Fitting a minibinder to a PAS domain S-box protein

The surface covered by this binder was mostly helical, with a strand and a few loops at its edges. It offered a stretch of leucine, valine, alanine and methionine side chains, bordered by arginines and an aspartate. It belonged to a PAS domain S-box protein from a Betaproteobacteria bacterium, and the sequence used may be just one domain of that protein. All structures and outcomes here came from a computer model, so they are plausible predictions that no experiment has checked.

The target: MRPGSTVEDFSKPERPKDDYGRRREDWVIEESPFLLGIVALDLRLKNLNRTWEKVLGYPRAMLLGKPLTRLIDQGEQAHALMLVNTRLVLEGRPIEFSLRCSDGSYRCFEWERRPARGEEGMFITGRDITERKKMETTANLQKYLQAKKAERSA

The starting binder, 70 residues long: DSKNYTKEEIKKKIKENTEAMKKLMSVFKKTAEENPGDEEEQKDVKSLKKGLRKVSGDNMGKLKKMLAAA

Predicted starting complex, target first:
Amino acid sequence: MRPGSTVEDFSKPERPKDDYGRRREDWVIEESPFLLGIVALDLRLKNLNRTWEKVLGYPRAMLLGKPLTRLIDQGEQAHALMLVNTRLVLEGRPIEFSLRCSDGSYRCFEWERRPARGEEGMFITGRDITERKKMETTANLQKYLQAKKAERSA
Amino acid sequence: DSKNYTKEEIKKKIKENTEAMKKLMSVFKKTAEENPGDEEEQKDVKSLKKGLRKVSGDNMGKLKKMLAAA
């Protein structure tokens, strides 16, 4: 699927010469730093912006029509279901889980969702929080070690 | 410092967790029924059902602990 103004654009055999002016709105979506997409209630990926390709390294054609859970380790697959049902989310807890990149590495995302307009499914937004999680893990370890040190001193 | 919920709030969350499980399980069952000969679809649906039981079960376990403590 081409990044651009439509999901199916058979009426546009080639790009207009003035891409910057006419495709500025499409560029905002396609080049967003966030993963943007639509997911069905069974987690099948319907529409994806270019950021999925750039961050994860898969051609979008390989992802479309398949469930998001194929990119998620078994231990985290359950968390993705929170994208499609708010009643599975306990109060005050963000929706977070990692996606496997094509090179075998993982990146962690914080997700938001809202009903997709005009169709069944959820519009989803994924913010890459991999570096934040690395910092939180380090800080939590340091806090734990300080607490264990204080406990021994007492 | 855990958040404090009333027993009634916890019971509501238990009901909501059960309803979410039933709704999504029905969606997955329909997906599988619509594609009976598609082996990849059946594997995907099996994985979705497993994940749903895990998240709903984990939630239920936490909620029942909270209810007992409230």

The binder laid two helices across the site. A script chose the mutations, all of them in the binder, and each mutant was compared with its parent, the best design up to that point.

The first mutant changed Lys3 to Arg and Asp44 to Glu. Lys3, in a loop, had only grazed the target's Glu91, while Asp44, in the second helix, lay against the target's Pro67 and formed a salt bridge with its Arg70. The mutant ranked far worse, and the model could not place it reliably on the target. Glutamate keeps the charge but reaches farther, which may have spoiled the fit, although Arg3 could share the blame.

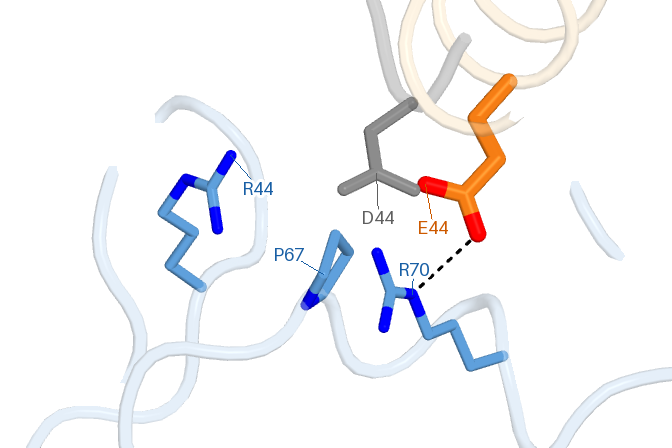
Asp44 to Glu beside Arg44, Pro67 and Arg70 of the target, with the old side chain in gray, the new one in orange and target residues in blue. Dashes in these pictures mark polar contacts in a single prediction; the text counts only contacts that most of the models share.

Lys3 to Arg was then paired with Asp44 to Asn, again replacing the partner of the target's Arg70. This came out behind in the prediction, by less than the glutamate version, and its placement was also uncertain. Asparagine has about the size of aspartate but no charge, so it could not have kept the salt bridge.

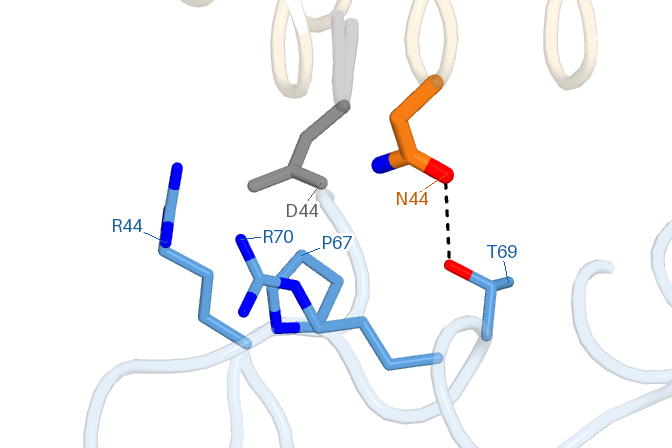
Asp44 to Asn, with the target's Arg44, Pro67, Thr69 and Arg70.

Another mutant combined Thr31 to Glu with Lys54 to Tyr. Thr31, in the first helix, was hydrogen bonded to the target's Asp42, and Lys54, in the second, brushed its Ala78. The pair was computed to be unfavorable, with no dependable binding geometry. Putting a negative charge next to Asp42 was a plausible cause, but the tyrosine's effect was not separated out.

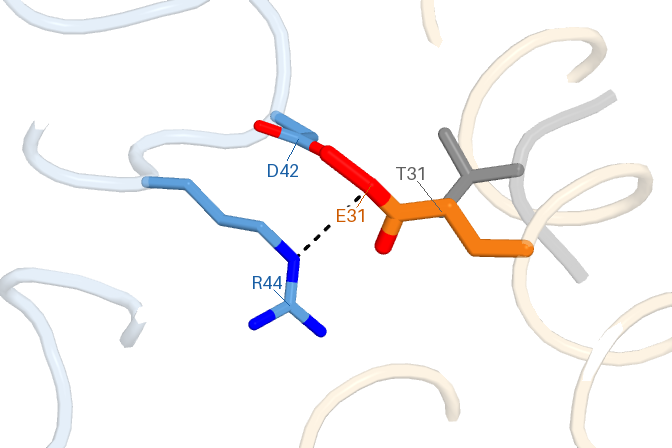
Thr31 to Glu near the target's Asp42 and Arg44.

Tyr5 to His altered a loop residue with no lasting target contact, and Asp44 to Phe accompanied it at the position facing the target's Pro67 and Arg70. The mutant ranked worse and could not be docked with confidence. A bulky, uncharged ring was probably a poor substitute for a small carboxylate beside an arginine.

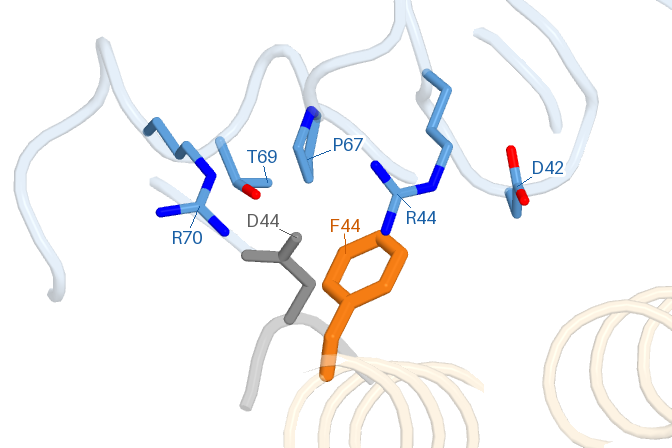
Asp44 to Phe among the target's Asp42, Arg44, Pro67, Thr69 and Arg70.

Leu52 to Phe was tried alone, at a spot in the second helix that rested on the target's Leu88. It was predicted to impair binding severely, leaving no trustworthy pose. Both side chains are hydrophobic, so the likely problem was shape: the larger, rigid ring may not have fitted where leucine did.

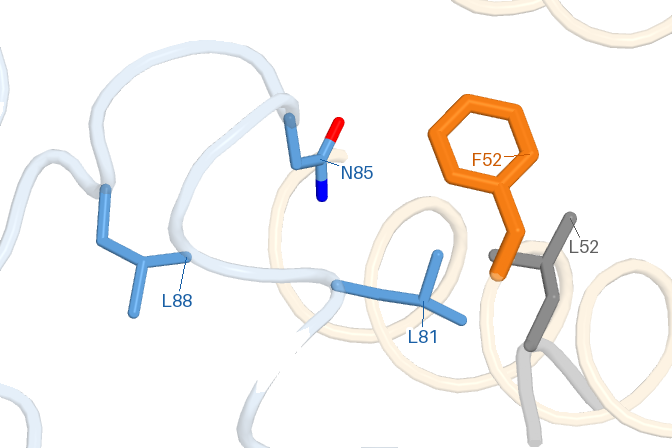
Leu52 to Phe, with Leu81, Asn85 and Leu88 of the target.

Lys50 to Pro and Asn59 to Ser both fell in the second helix. Lys50 skimmed the target's Gln74, while Asn59 hydrogen bonded to the backbone of the target's Leu88 and leaned on its Leu90. This mutant came out far behind in the prediction, and its position on the target was unresolved. Proline lacks the backbone NH that a helix needs, making it the natural suspect, though serine may also have been too short to replace asparagine.

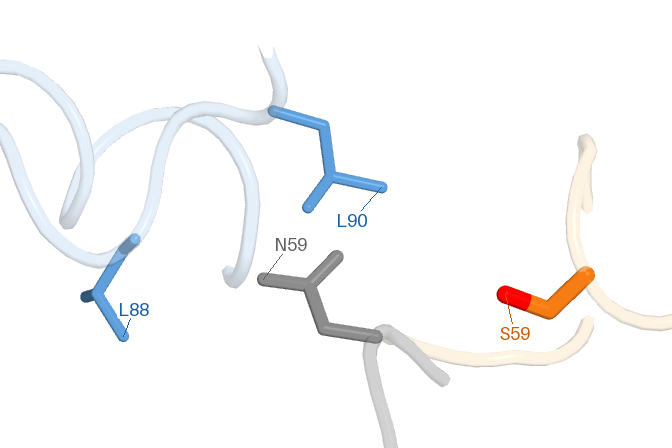
Asn59 to Ser, overlaid on the parent's pose, near the target's Leu88 and Leu90.

Phe28 to Leu was combined with Asp44 to Glu. Phe28, in the first helix, touched the target's Asp42 and Leu81, and Asp44 held the salt bridge to its Arg70. The combination was computed to be strongly unfavorable, again without a credible pose. Leucine may have left a gap where the ring had been. Every replacement of Asp44 had also fared poorly, suggesting that both its length and its charge mattered, but none was tested alone.

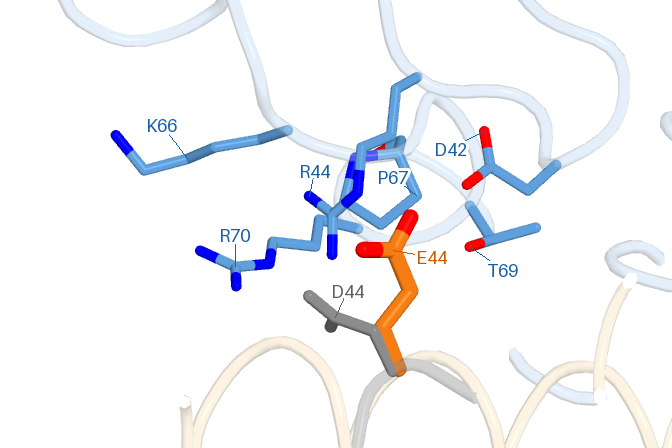
Asp44 to Glu, overlaid on the parent's pose, with nearby target residues including Arg44, Pro67 and Arg70.

Next came Lys23 to Gln and Gly51 to Ala. Lys23, in the first helix, had no regular partner on the target, and Gly51, in the second, made only faint contact with the target's Ala78 and Leu81. The mutant ranked far better and became the parent. Ala51 settled against the target's Gln77, Gln23 lightly touched its Asn85 and Arg87, and the binder's Val27 gained contact with the target's Asp42. Alanine probably steadied the helix and filled a small space, while glutamine removed a positive charge near Arg87. Either or both could have supplied the gain.

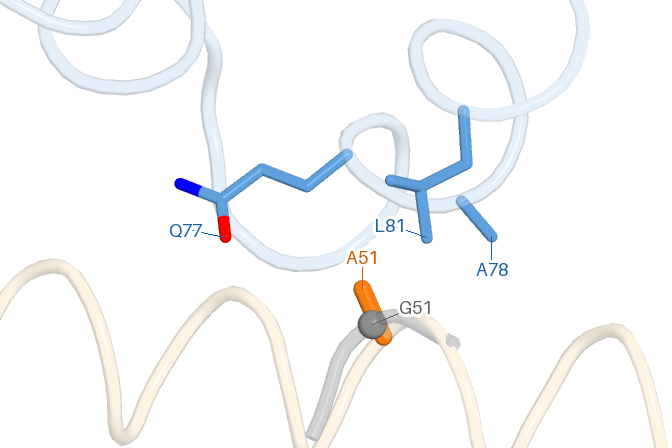
Gly51 to Ala, facing the target's Gln77, Ala78 and Leu81.

On this parent, Pro36 to Lys changed a loop residue that made no steady target contact, and Asn59 to Leu replaced the side chain bonded to the backbone of the target's Leu88. The ranking was about the same, so neither was kept. Lys36 found no partner, while Leu59 nestled against the target's Leu88 and Leu90. Elsewhere, the binder's Tyr5 hydrogen bonded to the backbone of Leu90, and its Leu24 and Val55 reached the target's Asn85 and Met82, respectively. These additions may have just offset the lost asparagine bond.

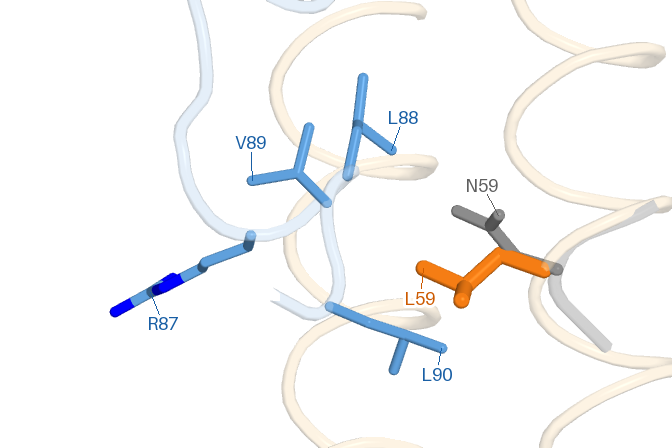
Asn59 to Leu beside the target's Arg87, Leu88, Val89 and Leu90.

Met21 to Lys was paired with Val55 to Ile. Met21, in the first helix, did not engage the target, whereas Val55, in the second, sat on the target's Leu88. The pair was predicted to improve binding, and both mutations were carried forward. Lys21 stayed out of contact, but Ile55 spanned the target's Ala78, Met82 and Leu88. The binder's Lys54 also settled onto Ala78, while its Leu52 lost touch with Leu88. One extra carbon plausibly filled this hydrophobic patch better, though Lys21 may have contributed indirectly.

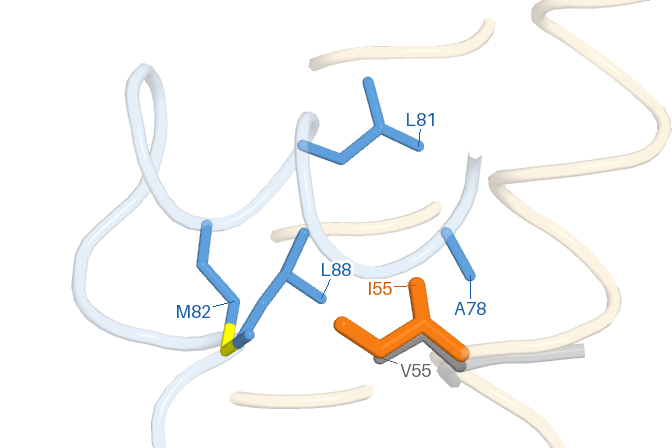
Val55 to Ile, with the target's Ala78, Leu81, Met82 and Leu88.

Lys43 to Glu reversed the charge of a second-helix residue with no persistent target contact. It came out ahead in the prediction and joined the parent. The contacts did not explain why: Glu43 had no steady partner either, and the binder's Ala20 lost contact with the target's Arg87. One possibility is that negative charge suited the neighborhood of the target's Arg44 and Arg70, even at a distance.

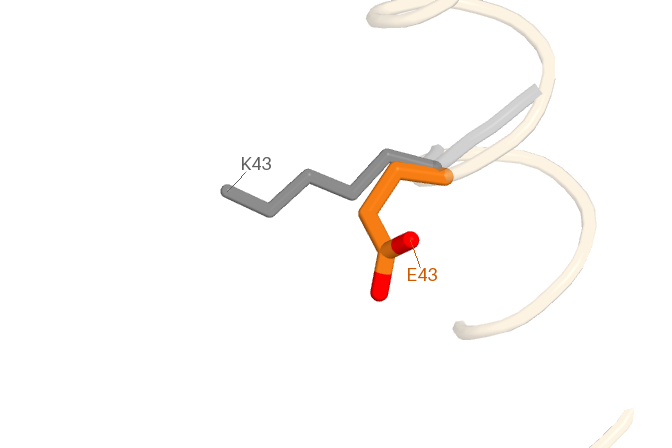
Lys43 to Glu, with no target residue near enough to show.

Ile14 to Met, at a first-helix position with no target partner, was tried with Asn59 to Leu, at the hydrogen bond to the target's Leu88. The mutant ranked worse and was dropped. Met14 made no lasting contact, and Leu59 lay along the target's Leu88, Val89 and Leu90. The binder's Leu52 regained Leu88, but its Leu63 came away from Leu90. Because Leu59 had earlier been part of a neutral mutant, the cost may have come from Met14 disturbing the binder's own packing, or from the changed parent.

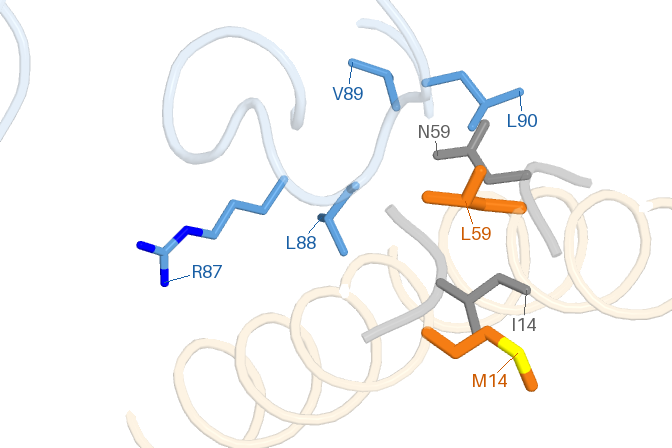
Asn59 to Leu and Ile14 to Met, with the target's Arg87, Leu88, Val89 and Leu90.

Leu24 to Val and Ser47 to Asn changed one residue in each helix. Leu24 covered the target's Val84 and Asn85, and Ser47 by now only brushed its Gln77. Together they were computed to be highly unfavorable. Val24 kept Asn85 but no longer reached Val84, Asn47 remained marginal, and the binder's Leu48 lost the target's Asp42. The shorter valine probably gave up useful hydrophobic contact, though Asn47 could not be cleared of a role.

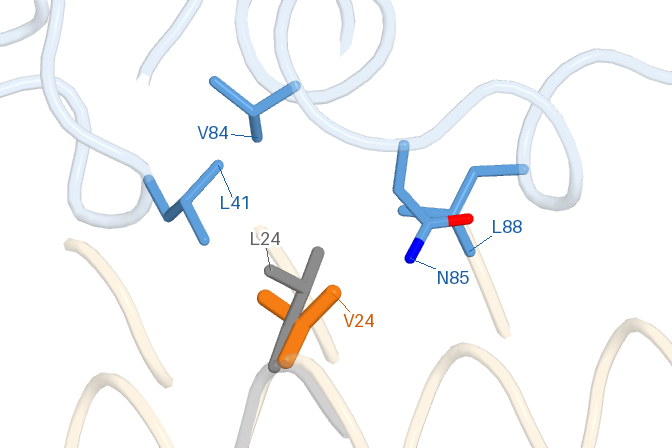
Leu24 to Val near the target's Leu41, Val84, Asn85 and Leu88.

Ile55 to Trp enlarged the residue lying across the target's Ala78, Met82 and Leu88. This single mutation came out far behind in the prediction. Tryptophan touched those same residues, but the binder's Asn59, Lys62 and Leu63 all lost their hold on the target's Leu90. The large ring likely propped the end of the helix away from the surface, implying that this patch had room for isoleucine but not for tryptophan.

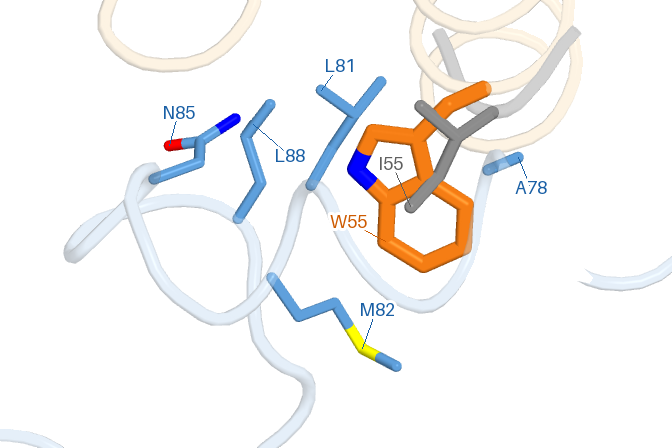
Ile55 to Trp against the target's Ala78, Leu81, Met82, Asn85 and Leu88.

Lys12 to Gln removed a charge from a first-helix position outside the interface. Predicted binding was essentially unchanged, and the parent stayed. Gln12 did not engage the target either, consistent with a position where either polar side chain would do.

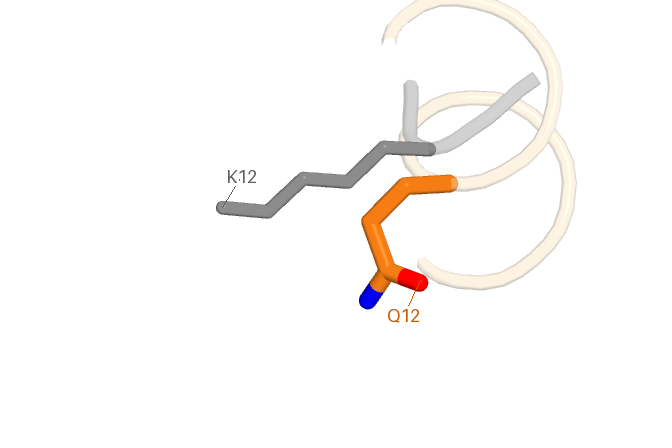
Lys12 to Gln, with no target residue close enough to appear.

Glu41 to Ala and Leu48 to Met were made together in the second helix. Glu41 formed a salt bridge with the target's Arg44, and Leu48 pressed against its Asp42 and Leu43. The mutant came out level in the prediction and was not adopted. Ala41 made no contact, while Met48 kept Leu43 and traded Asp42 for the target's Pro67 and Thr69. The binder's Ser47 hydrogen bonded to the target's Gln77 and its Ala20 met Arg87, but its Leu24 slipped off Val84. Either the salt bridge mattered little or the new contacts compensated for it.

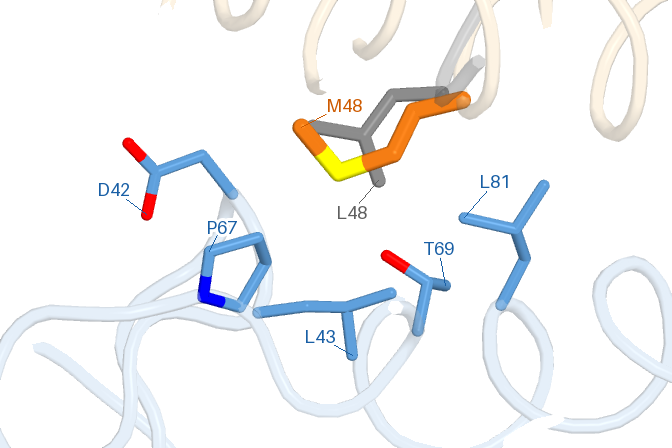
Leu48 to Met among the target's Asp42, Leu43, Pro67, Thr69 and Leu81.

Leu24 to Glu and Thr31 to Ile both lay in the first helix, where Leu24 rested on the target's Val84 and Asn85 and Thr31 hydrogen bonded to its Asp42. They were predicted to impair binding sharply. Glu24 touched the target's Leu41 and hydrogen bonded to Asn85 but left Val84. Ile31 met Asp42 without a hydrogen bond, and the binder's Ala20 picked up the target's Arg87. A charge now sat in hydrophobic surroundings and a hydrophobic group beside a charge, and either mismatch could have been costly.

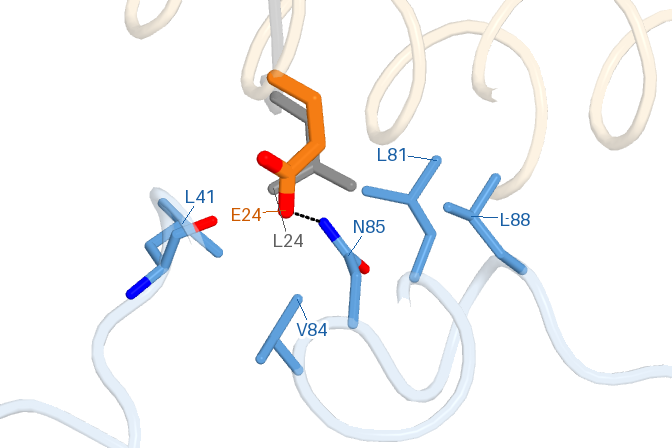
Leu24 to Glu, with the target's Leu41, Leu81, Val84, Asn85 and Leu88.

The best design overall carried Met21 to Lys, Lys23 to Gln, Lys43 to Glu, Gly51 to Ala and Val55 to Ile. It ranked far better than the start, and its interface was predicted with confidence.

The final binder: DSKNYTKEEIKKKIKENTEAKKQLMSVFKKTAEENPGDEEEQEDVKSLKKALRKISGDNMGKLKKMLAAA

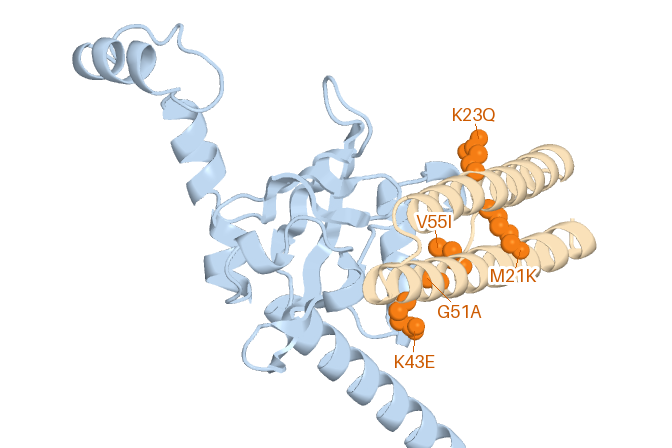
The final complex, with the target in pale blue, the binder in pale orange and side chains that differ from the start as orange spheres.

For this target, the predictions favored medium-sized hydrophobic side chains in the middle of the interface. In the final model, the binder's Leu24 covered the target's Val84, Leu52 lay on its Leu81, and Ile55 spanned its Ala78, Met82 and Leu88, with the small Ala51 against its Gln77. The binder's Val27, Phe28 and Leu48 covered the target's Leu41 to Leu43 stretch, while its Asn59, Lys62 and Leu63 held the target's Leu90. Leucine at binder position 59 offered no predicted advantage over asparagine and its backbone hydrogen bond.

Around the rim, the favored design had polar partners for the target's charges. The binder's Thr31 bonded to the target's Asp42, Asp44 and Glu40 to its Arg70, Glu41 to its Arg44, and Glu19 and Gln23 to its Arg87. Of these, Glu41 appeared replaceable, at least alongside Met48. Glutamate was also preferred to lysine at binder position 43, despite making no steady contact.

The clearest things to avoid, by these predictions, were phenylalanine at binder position 52 and tryptophan at 55, each tested alone. Evidence from paired mutations also argued against replacing Asp44 or Thr31, shortening or charging Leu24, and putting proline within the second helix.